# Reshaping a minibinder's interface with a thioredoxin domain

The target is a thioredoxin domain-containing protein from Bacteroidota: MNIKLVNFEQLKPAYINNDDVLYVVNFWATWCGPCVKELPHFMEVYEEFKSNKKFKMILVSLDDSDNLETAVKSFIVRMNLKGEIYLLDDIKKMNEWIPAVNKDWSGSIPATLVIKNGQTLSFDSRELSKNELIERIEKYL

The starting design is a minibinder of 67 residues: DFAELAKLARERVKEDPESSQFKFYEKYFDRLLDKAENGEEFTESEEEFIKKAAKELEKRIKARRAQ

A model of the two together, with the target as the first chain:
Amino acid sequence: MNIKLVNFEQLKPAYINNDDVLYVVNFWATWCGPCVKELPHFMEVYEEFKSNKKFKMILVSLDDSDNLETAVKSFIVRMNLKGEIYLLDDIKKMNEWIPAVNKDWSGSIPATLVIKNGQTLSFDSRELSKNELIERIEKYL
Amino acid sequence: DFAELAKLARERVKEDPESSQFKFYEKYFDRLLDKAENGEEFTESEEEFIKKAAKELEKRIKARRAQ
């Protein structure tokens, strides 16, 4: 199981790169019901696109880092989460990193950022269906 | 008054222990209220975030009352 505990400066290089790769970045937490509903769709899409070297899926937990070794890791196993997985713990700078992700974002989850070469292509602060996620990927891939 | 707005937002979070979205706000607002109690001023980015969080909380309260 490969999850990394990071602050926002450590997280940014996971999806802000000038490499022409389409990054799908999903923000979730174990306690977020709508996140739990959408994550199986994200995993189906991950399996569909994972062989494309111009596609990467990044999963970012906003759970309390005190729960990393318990609730978070057990959730990752139970949900069979794949891709690059991070736990973001940067409470002191929430007023800085939340708008840095997207200027209008409240931090409300689930949220999905689609980004290429450091440029935001779409941002959705709501649950996405499988078809909505595929539509965004196919549009920009 | 941003200190009052932050205080109201934090009290809303504490009164709704099953609110999933606002659990991580709680630690942040505790920090802001400690700053205010110590006489520290909020930065512009802190003020902007307080407004945004308050607007989101107000929206969720309105949606809950409509159920």
């Amino acid at each position: 199981m490969n999850i990394k505990l990071v602050n926002f400066e450590q997280l940014k290089p996971a999806y802000i790169n000038n490499d022409d790769v389409l990054y799908v970045v999903n923000f979730w937490a174990t306690w977020c019901g709508p996140c739990v509903k959408e994550l199986p769709h994200f995993m189906e899409v991950y399996e569909e696109f994972k062989s494309n070297k111009k596609f990467k899926m990044i999963l970012v937990s906003l759970d309390d880092s005190d729960n990393l070794e318990t609730a978070v890791k057990s959730f990752i196993v139970r949900m069979n989460l794949k891709g690059e997985i991070y736990l973001l713990d940067d409470i002191k700078k929430m007023n800085e990193w939340i708008p840095a992700v997207n200027k209008d974002w409240s931090g409300s989850i689930p949220a999905t950022l689609v980004i290429k070469n450091g440029q935001t292509l779409s941002f959705d602060s709501r649950e996405l269906s499988k078809n909505e996620l595929i539509e965004r990927i196919e549009k920009y891939l | 008054d941003f200190a009052e707005l932050a205080k109201l937002a934090r009290e809303r979070v504490k009164e709704d222990p099953e609110s999933s979205q606002f659990k991580f706000y709680e630690k942040y607002f505790d920090r802001l209220l400690d700053k205010a109690e110590n006489g520290e001023e909020f930065t512009e980015s802190e003020e902007e975030f307080i407004k945004k969080a308050a607007k989101e909380l107000e929206k969720r309260i309105k949606a809950r009352r409509a159920q």

The target's site has a nonpolar middle formed by Trp31, Leu62, Ile91, Met94 and Ile98. Around it lie the polar Asp64, Lys92 and Asn95, and a loop from Lys103 to Ile109 whose backbone offers hydrogen bonds. The binder meets this surface with its second and third helices and the loop leading into helix 2.

All structures and binding effects here are computed, with none measured in an experiment. Each step makes one edit to the best design so far.

## Helix 2 and the loop before it

The first step, Phe24His in helix 2, is predicted to boost binding. Phenylalanine rests against the target's Trp31, Leu62, Met94, Ile98 and Gly107. Histidine keeps Trp31 and Met94 and forms a hydrogen bond with the Gly107 backbone, while the binder's Gln21 gains a backbone-to-backbone bond with target Ile109. A flat ring with polar atoms seems to suit this border between nonpolar side chains and exposed backbone. His24 is carried forward.

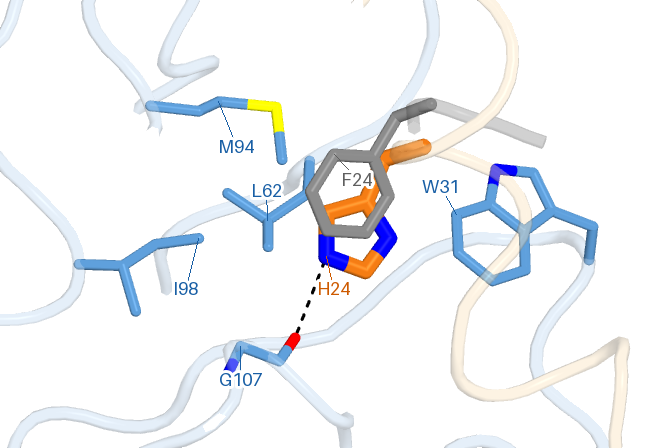
Phe24His, with the old side chain gray, the new one orange, and target residues including Trp31, Met94 and Gly107 blue. Only one of the repeated predictions is pictured each time, with dashes for its possible hydrogen bonds; the text counts only contacts that most of the models share.

Gln21Gly, in the loop before helix 2, gives a poorer predicted binder. Glutamine touches the target's Pro34 and Ile109 and hydrogen-bonds to Ser108 and the Ile109 backbone. Glycine retains only the bond between the two backbones. The lost side-chain interactions probably account for the decline, and the edit is dropped.

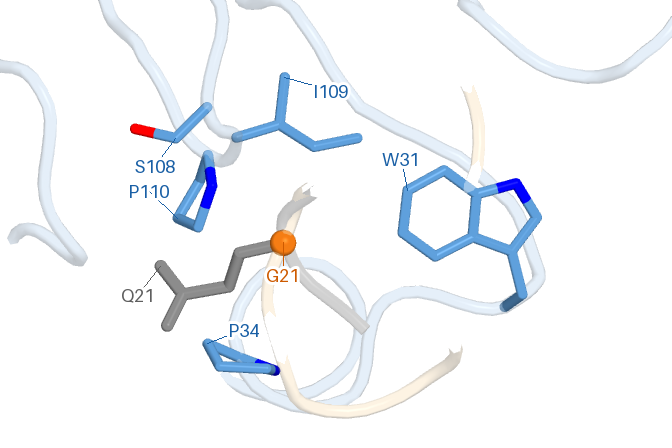
Gln21Gly beside the target's Pro34, Ser108 and Ile109.

With Tyr28Leu in helix 2, predicted affinity decreases sharply. Tyrosine lies across the target's Ile91, Met94 and Asn95 and hydrogen-bonds to Asn95. The leucine variant cannot be placed reliably on the target, so its contacts are unknown. Leucine is shorter and has no hydroxyl, which suggests that tyrosine's reach, its hydrogen bond or both help to seat the helix. Tyr28 stays.

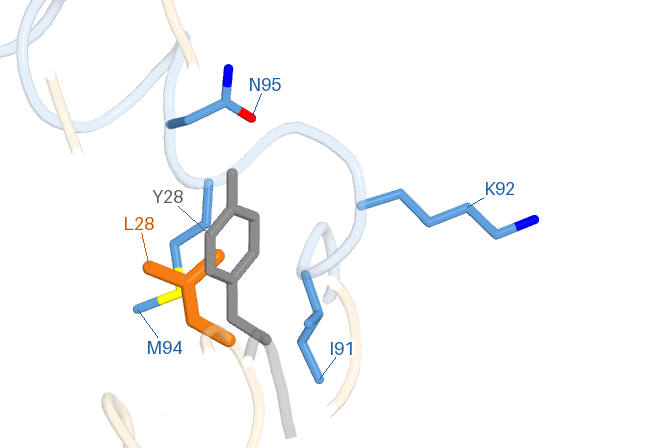
Tyr28Leu with the target's Ile91, Met94 and Asn95.

Back in the loop, Ser20Val is predicted to diminish binding and is set aside. Serine only grazes the target from Trp31 to Pro34, and valine grazes just Trp31. Among the shifts nearby, the binder's Gln21 loses its hydrogen bond to target Ser108. The branched valine may act indirectly, by altering the shape of the loop.

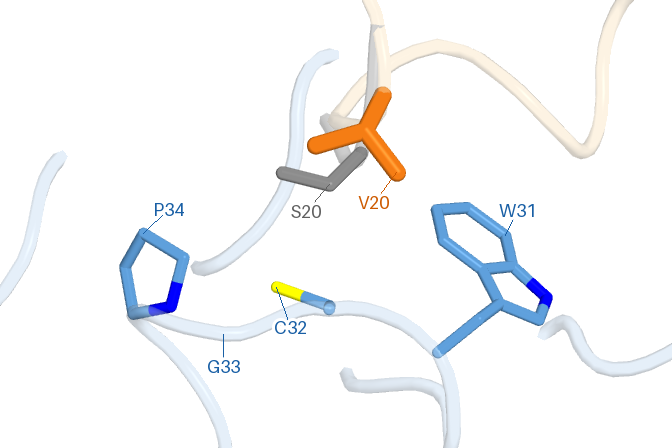
Ser20Val near the target's Trp31, Cys32, Gly33 and Pro34.

Lys27Val in helix 2 is predicted to be very harmful. Lysine lies against the target's Asp64 and forms a salt bridge with it, which the short, uncharged valine cannot do. The variant has no dependable modelled position on the target, so the importance of this charge pair is an inference. Lys27 is retained.

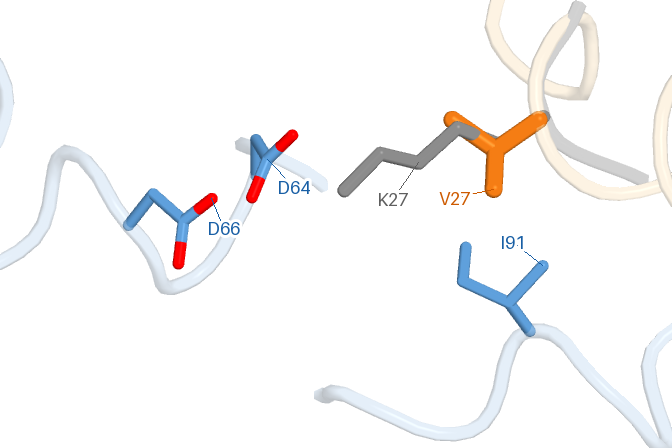
Lys27Val laid onto the earlier design's pose, with the target's Asp64, Asp66 and Ile91.

Predicted affinity increases with Tyr25Met, also in helix 2. Tyrosine contacts the target's Met94 and hydrogen-bonds to the Ser106 backbone. Methionine gives up that bond and fits against Met94 and Gly107, perhaps because a flexible chain settles there more easily than a rigid ring.

Its neighbours adjust too. The binder's His24 exchanges target Met94 for Leu62 and Ile109, and the binder's Gln21 loses its hydrogen bond to target Ser108. The best design so far is now Phe24His/Tyr25Met.

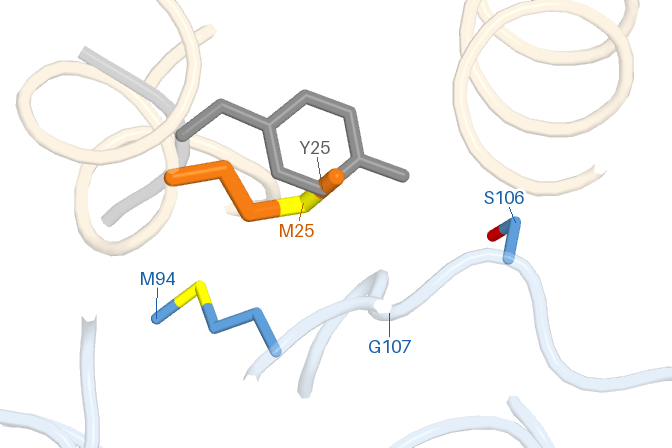
Tyr25Met with the target's Met94, Ser106 and Gly107.

His24Val makes a much poorer predicted binder. Valine touches the target's Trp31, Leu62 and Ile109, just as histidine does, but its side chain cannot hydrogen-bond to Gly107. The binder's Gln21 also loses its bonds to the target's Ile109 backbone, although binder Ser20 picks one up. Nonpolar contact alone appears insufficient to preserve this polar arrangement, and His24 stays.

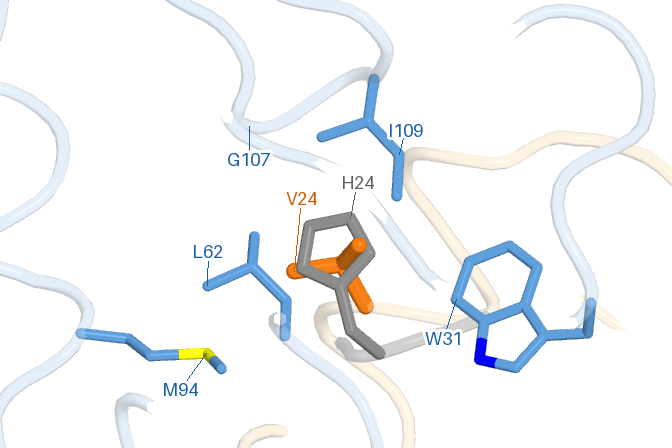
His24Val among the target's Trp31, Leu62, Gly107 and Ile109.

The loop edit Phe22His is predicted to be harmful and is not kept. Both rings lean on the target's Ser108, and histidine adds a hydrogen bond to Ser106, while the binder's Lys52 loses its contact with that same Ser106. A new hydrogen bond need not be a net gain: here it may fail to repay the cost of shedding water and disturbing a neighbour.

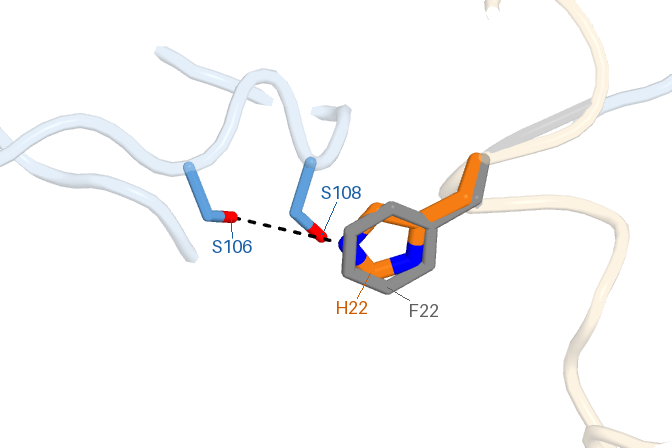
Phe22His next to the target's Ser106 and Ser108.

Gln21Gly, tried now on the design containing Met25, is predicted to be helpful. Glycine again keeps the backbone-to-backbone bond with target Ile109 and gives up the other contacts with Pro34 and Ile109. The binder's Glu18 also comes to rest on target Trp31.

The only sequence difference from the earlier attempt is Tyr25Met, after which glutamine no longer bonds to target Ser108. Removing the side chain may therefore cost less, letting glycine's backbone freedom pay off. An edit's value can depend on its neighbours, and Gly21 joins the best design so far.

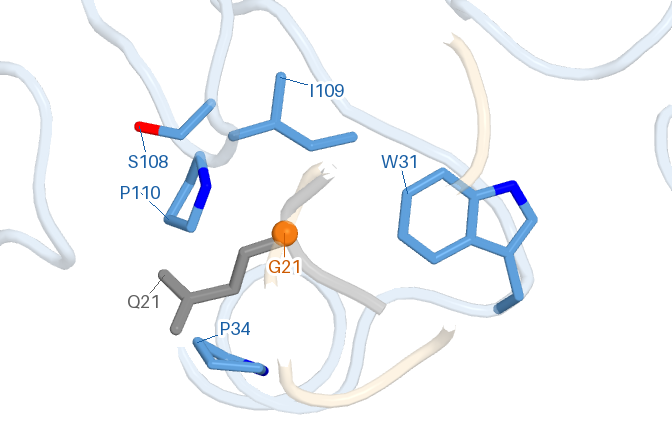
Gln21Gly with the target's Trp31, Pro34, Ser108 and Ile109.

## Around the target's Met94 and Asn95

Thr43Glu, in the loop before helix 3, leaves predicted binding about the same. Threonine only brushes the target's Asn95, and glutamate finds no lasting partner. The binder's Glu18 loses its contact with target Trp31, and binder Ser45 its bond to the target's Asn95 backbone, suggesting that neither interaction is decisive. Thr43 remains.

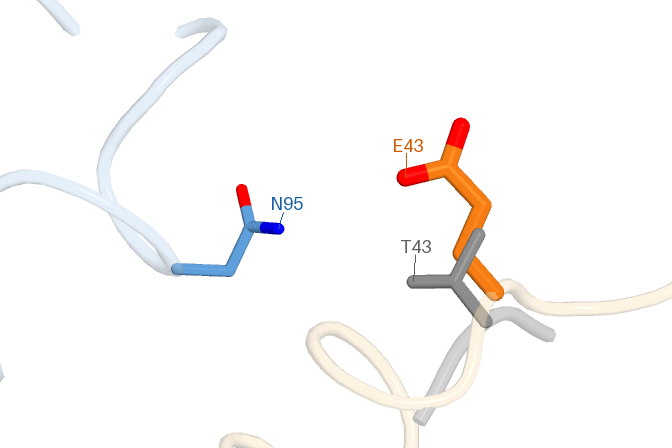
Thr43Glu near the target's Asn95.

His24Phe, which restores the starting residue, is predicted to diminish binding. Phenylalanine spreads over more of the target, touching Trp31, Leu62, Met94, Trp97, Ile98 and Gly107, but lacks histidine's Gly107 hydrogen bond and Ile109 contact. The preference thus holds in both backgrounds, and a well-placed polar bond seems worth more here than broader nonpolar contact. His24 is kept.

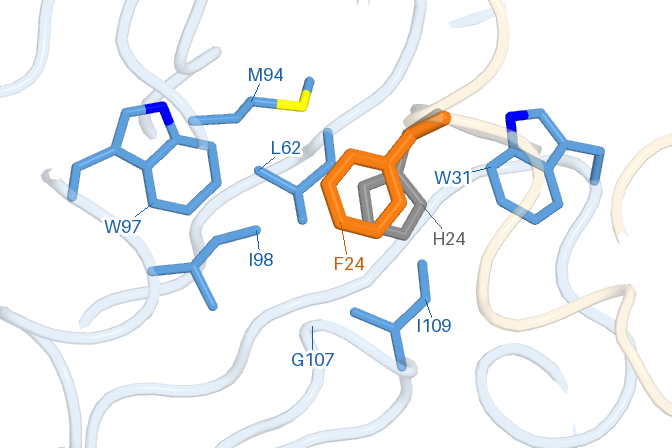
His24Phe amid target residues including Trp31, Met94, Trp97 and Gly107.

In helix 3, Phe49Leu yields a better predicted binder. Phenylalanine at this stage touches the target's Met94 and Asn95, whereas leucine reaches Ile98 as well. The binder's Met25 also gains target Ile98, and binder Lys52 gains target Asp104, though binder Tyr28 and Ser45 give up some contact. The smaller, still nonpolar side chain may let both helices nestle around the target's Ile98. Leu49 is carried forward.

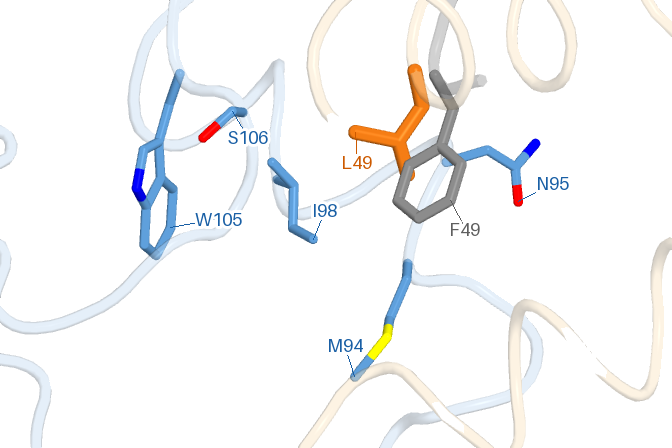
Phe49Leu against the target's Met94, Asn95 and Ile98.

Glu47Lys, in the same helix, is predicted to be harmless but brings no gain, so it is not adopted. Neither side chain makes a persistent contact with the target, which probably explains why even a reversal of charge goes unnoticed.

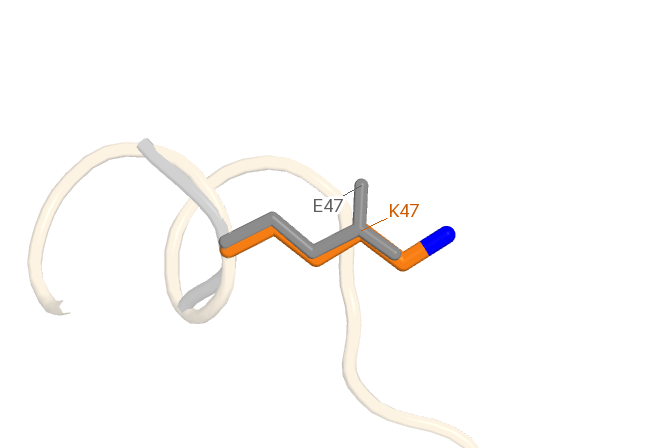
Glu47Lys, with no target residue close enough to be drawn.

## The face of helix 2

Predicted affinity decreases steeply with His24Arg. Arginine keeps the target's Trp31 and Leu62, extends to Ile91 and Met94, hydrogen-bonds to the Leu62 backbone and forms a salt bridge with Asp89. In doing so it leaves Gly107 and Ile109. Like phenylalanine and valine, it lacks the Gly107 hydrogen bond, and polar partners elsewhere apparently cannot substitute. The edit is rejected.

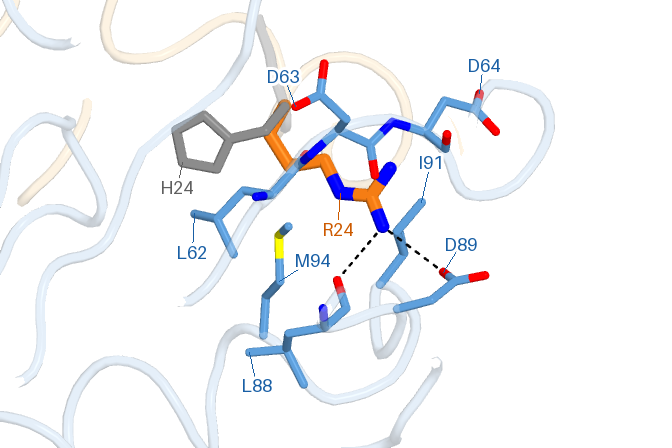
His24Arg with the target's Leu62, Asp89, Ile91 and Met94.

Further along the helix, Arg31Leu has little effect on predicted binding, and Arg31 stays. Either residue rests against the target's Lys92, so the positive charge seems dispensable. The binder's Tyr28 loses its hydrogen bond to target Asn95 without evident cost, hinting that tyrosine's ring may matter more than its hydroxyl.

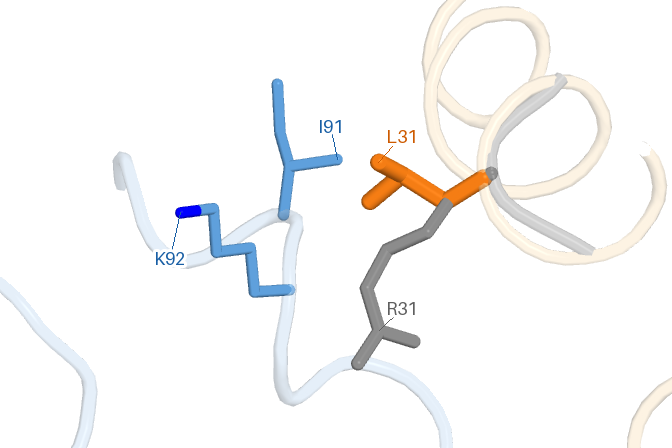
Arg31Leu beside the target's Ile91 and Lys92.

## Helix 3 and the binder's N-terminal region

Glu48Ala in helix 3 is predicted to be neutral and is not kept. Neither glutamate nor alanine engages the target steadily. Both are comfortable in a helix, so the exchange probably leaves the scaffold much as it was.

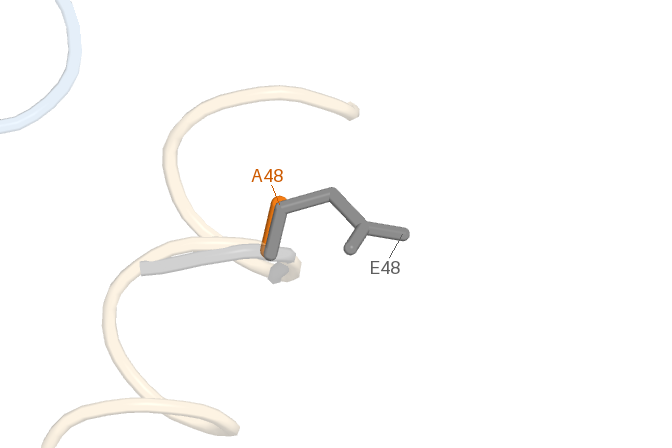
Glu48Ala, with no target residue within drawing distance.

With Leu8Glu in helix 1, predicted affinity is essentially unchanged. The position has no stable contact with the target before or after the edit. Replacing a nonpolar residue with a charged one could still affect folding, which this outcome does not settle. Leu8 remains.

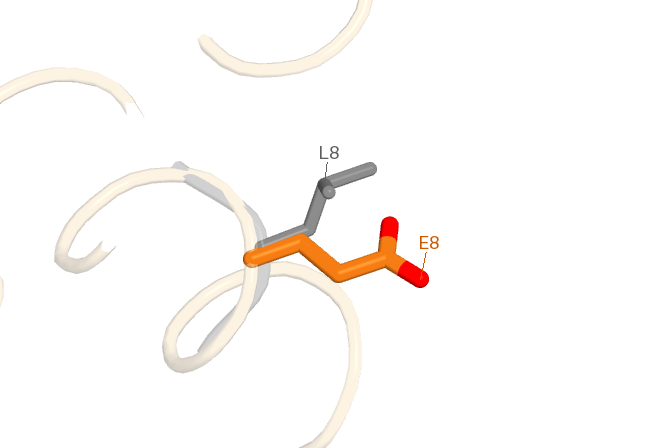
Leu8Glu, with no target residue near enough to show.

Ser19Ala, in the loop before helix 2, makes an equivalent predicted binder and is left out. Neither residue holds a contact with the target, so the serine hydroxyl appears to contribute little to the interface.

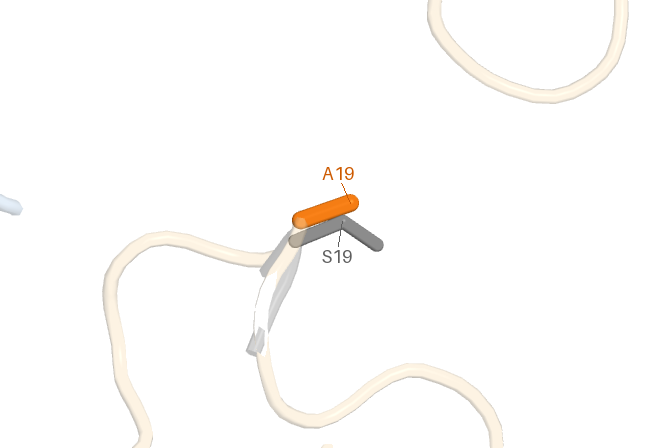
Ser19Ala, with no target residue close enough to appear.

Leu49Asn in helix 3 is predicted to diminish binding. Leucine sits against the target's Met94, Asn95 and Ile98, while asparagine merely skims Ile98 and Ser106. The binder's Tyr28 also loses its contact with target Ile91 and its bond to Asn95. Asparagine is close to leucine in size but polar, so leucine's advantage over phenylalanine probably depends on being nonpolar as well as smaller. Leu49 stays.

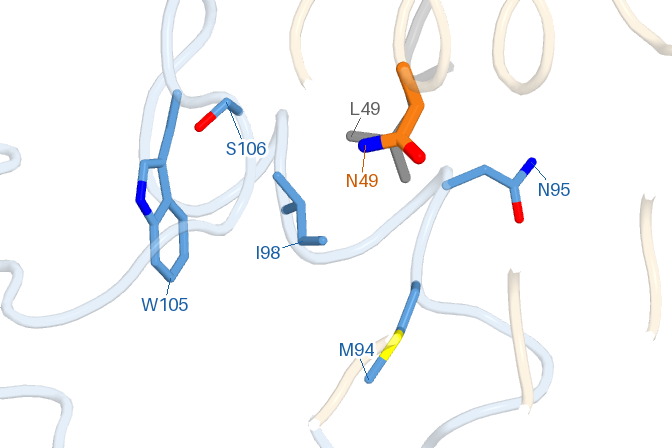
Leu49Asn with the target's Met94, Asn95, Ile98 and Ser106.

## The interface as a whole

The best design overall is Gln21Gly/Phe24His/Tyr25Met/Phe49Leu, a far better predicted binder than the starting design, with a confidently modelled interface.

Its sequence is: DFAELAKLARERVKEDPESSGFKHMEKYFDRLLDKAENGEEFTESEEELIKKAAKELEKRIKARRAQ

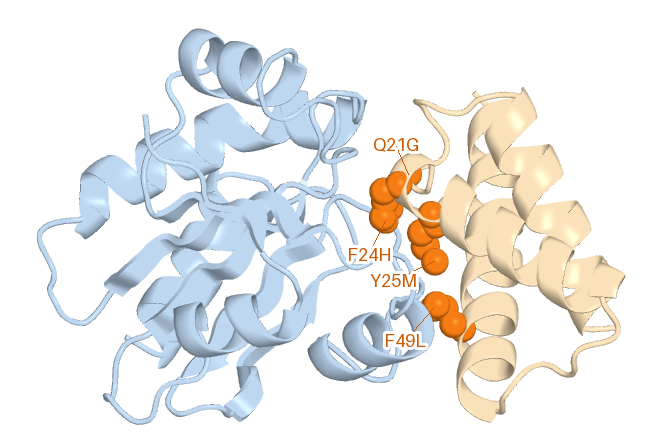
The whole final complex, with the target pale blue, the binder pale orange and the side chains that differ from the start as orange spheres.

The predictions favor a binder anchored through positions 24, 27 and 28 of helix 2. Histidine at 24 combines contact with the target's Trp31, Leu62 and Ile109 with a hydrogen bond to its Gly107 backbone. Lysine at 27 supplies a long, positive partner for target Asp64, and tyrosine at 28 lays an aromatic ring across target Ile91, Met94 and Asn95. The largest predicted losses come from valine or arginine at 24, valine at 27 and leucine at 28.

Around the target's Met94 and Ile98, the predictions prefer nonpolar side chains without rings: methionine at binder position 25 and leucine at 49. In the binder's loop, they favor a backbone bond from position 21 to target Ile109, with glycine preferred there only once Met25 is present. They disfavor valine at 20, histidine at 22, phenylalanine at 24 and the polar asparagine at 49. The edits tried at binder positions 8, 19, 31, 43, 47 and 48 make little predicted difference. Overall, the modelled target rewards a close fit to its nonpolar patch together with hydrogen bonds to the backbone of the adjoining loop.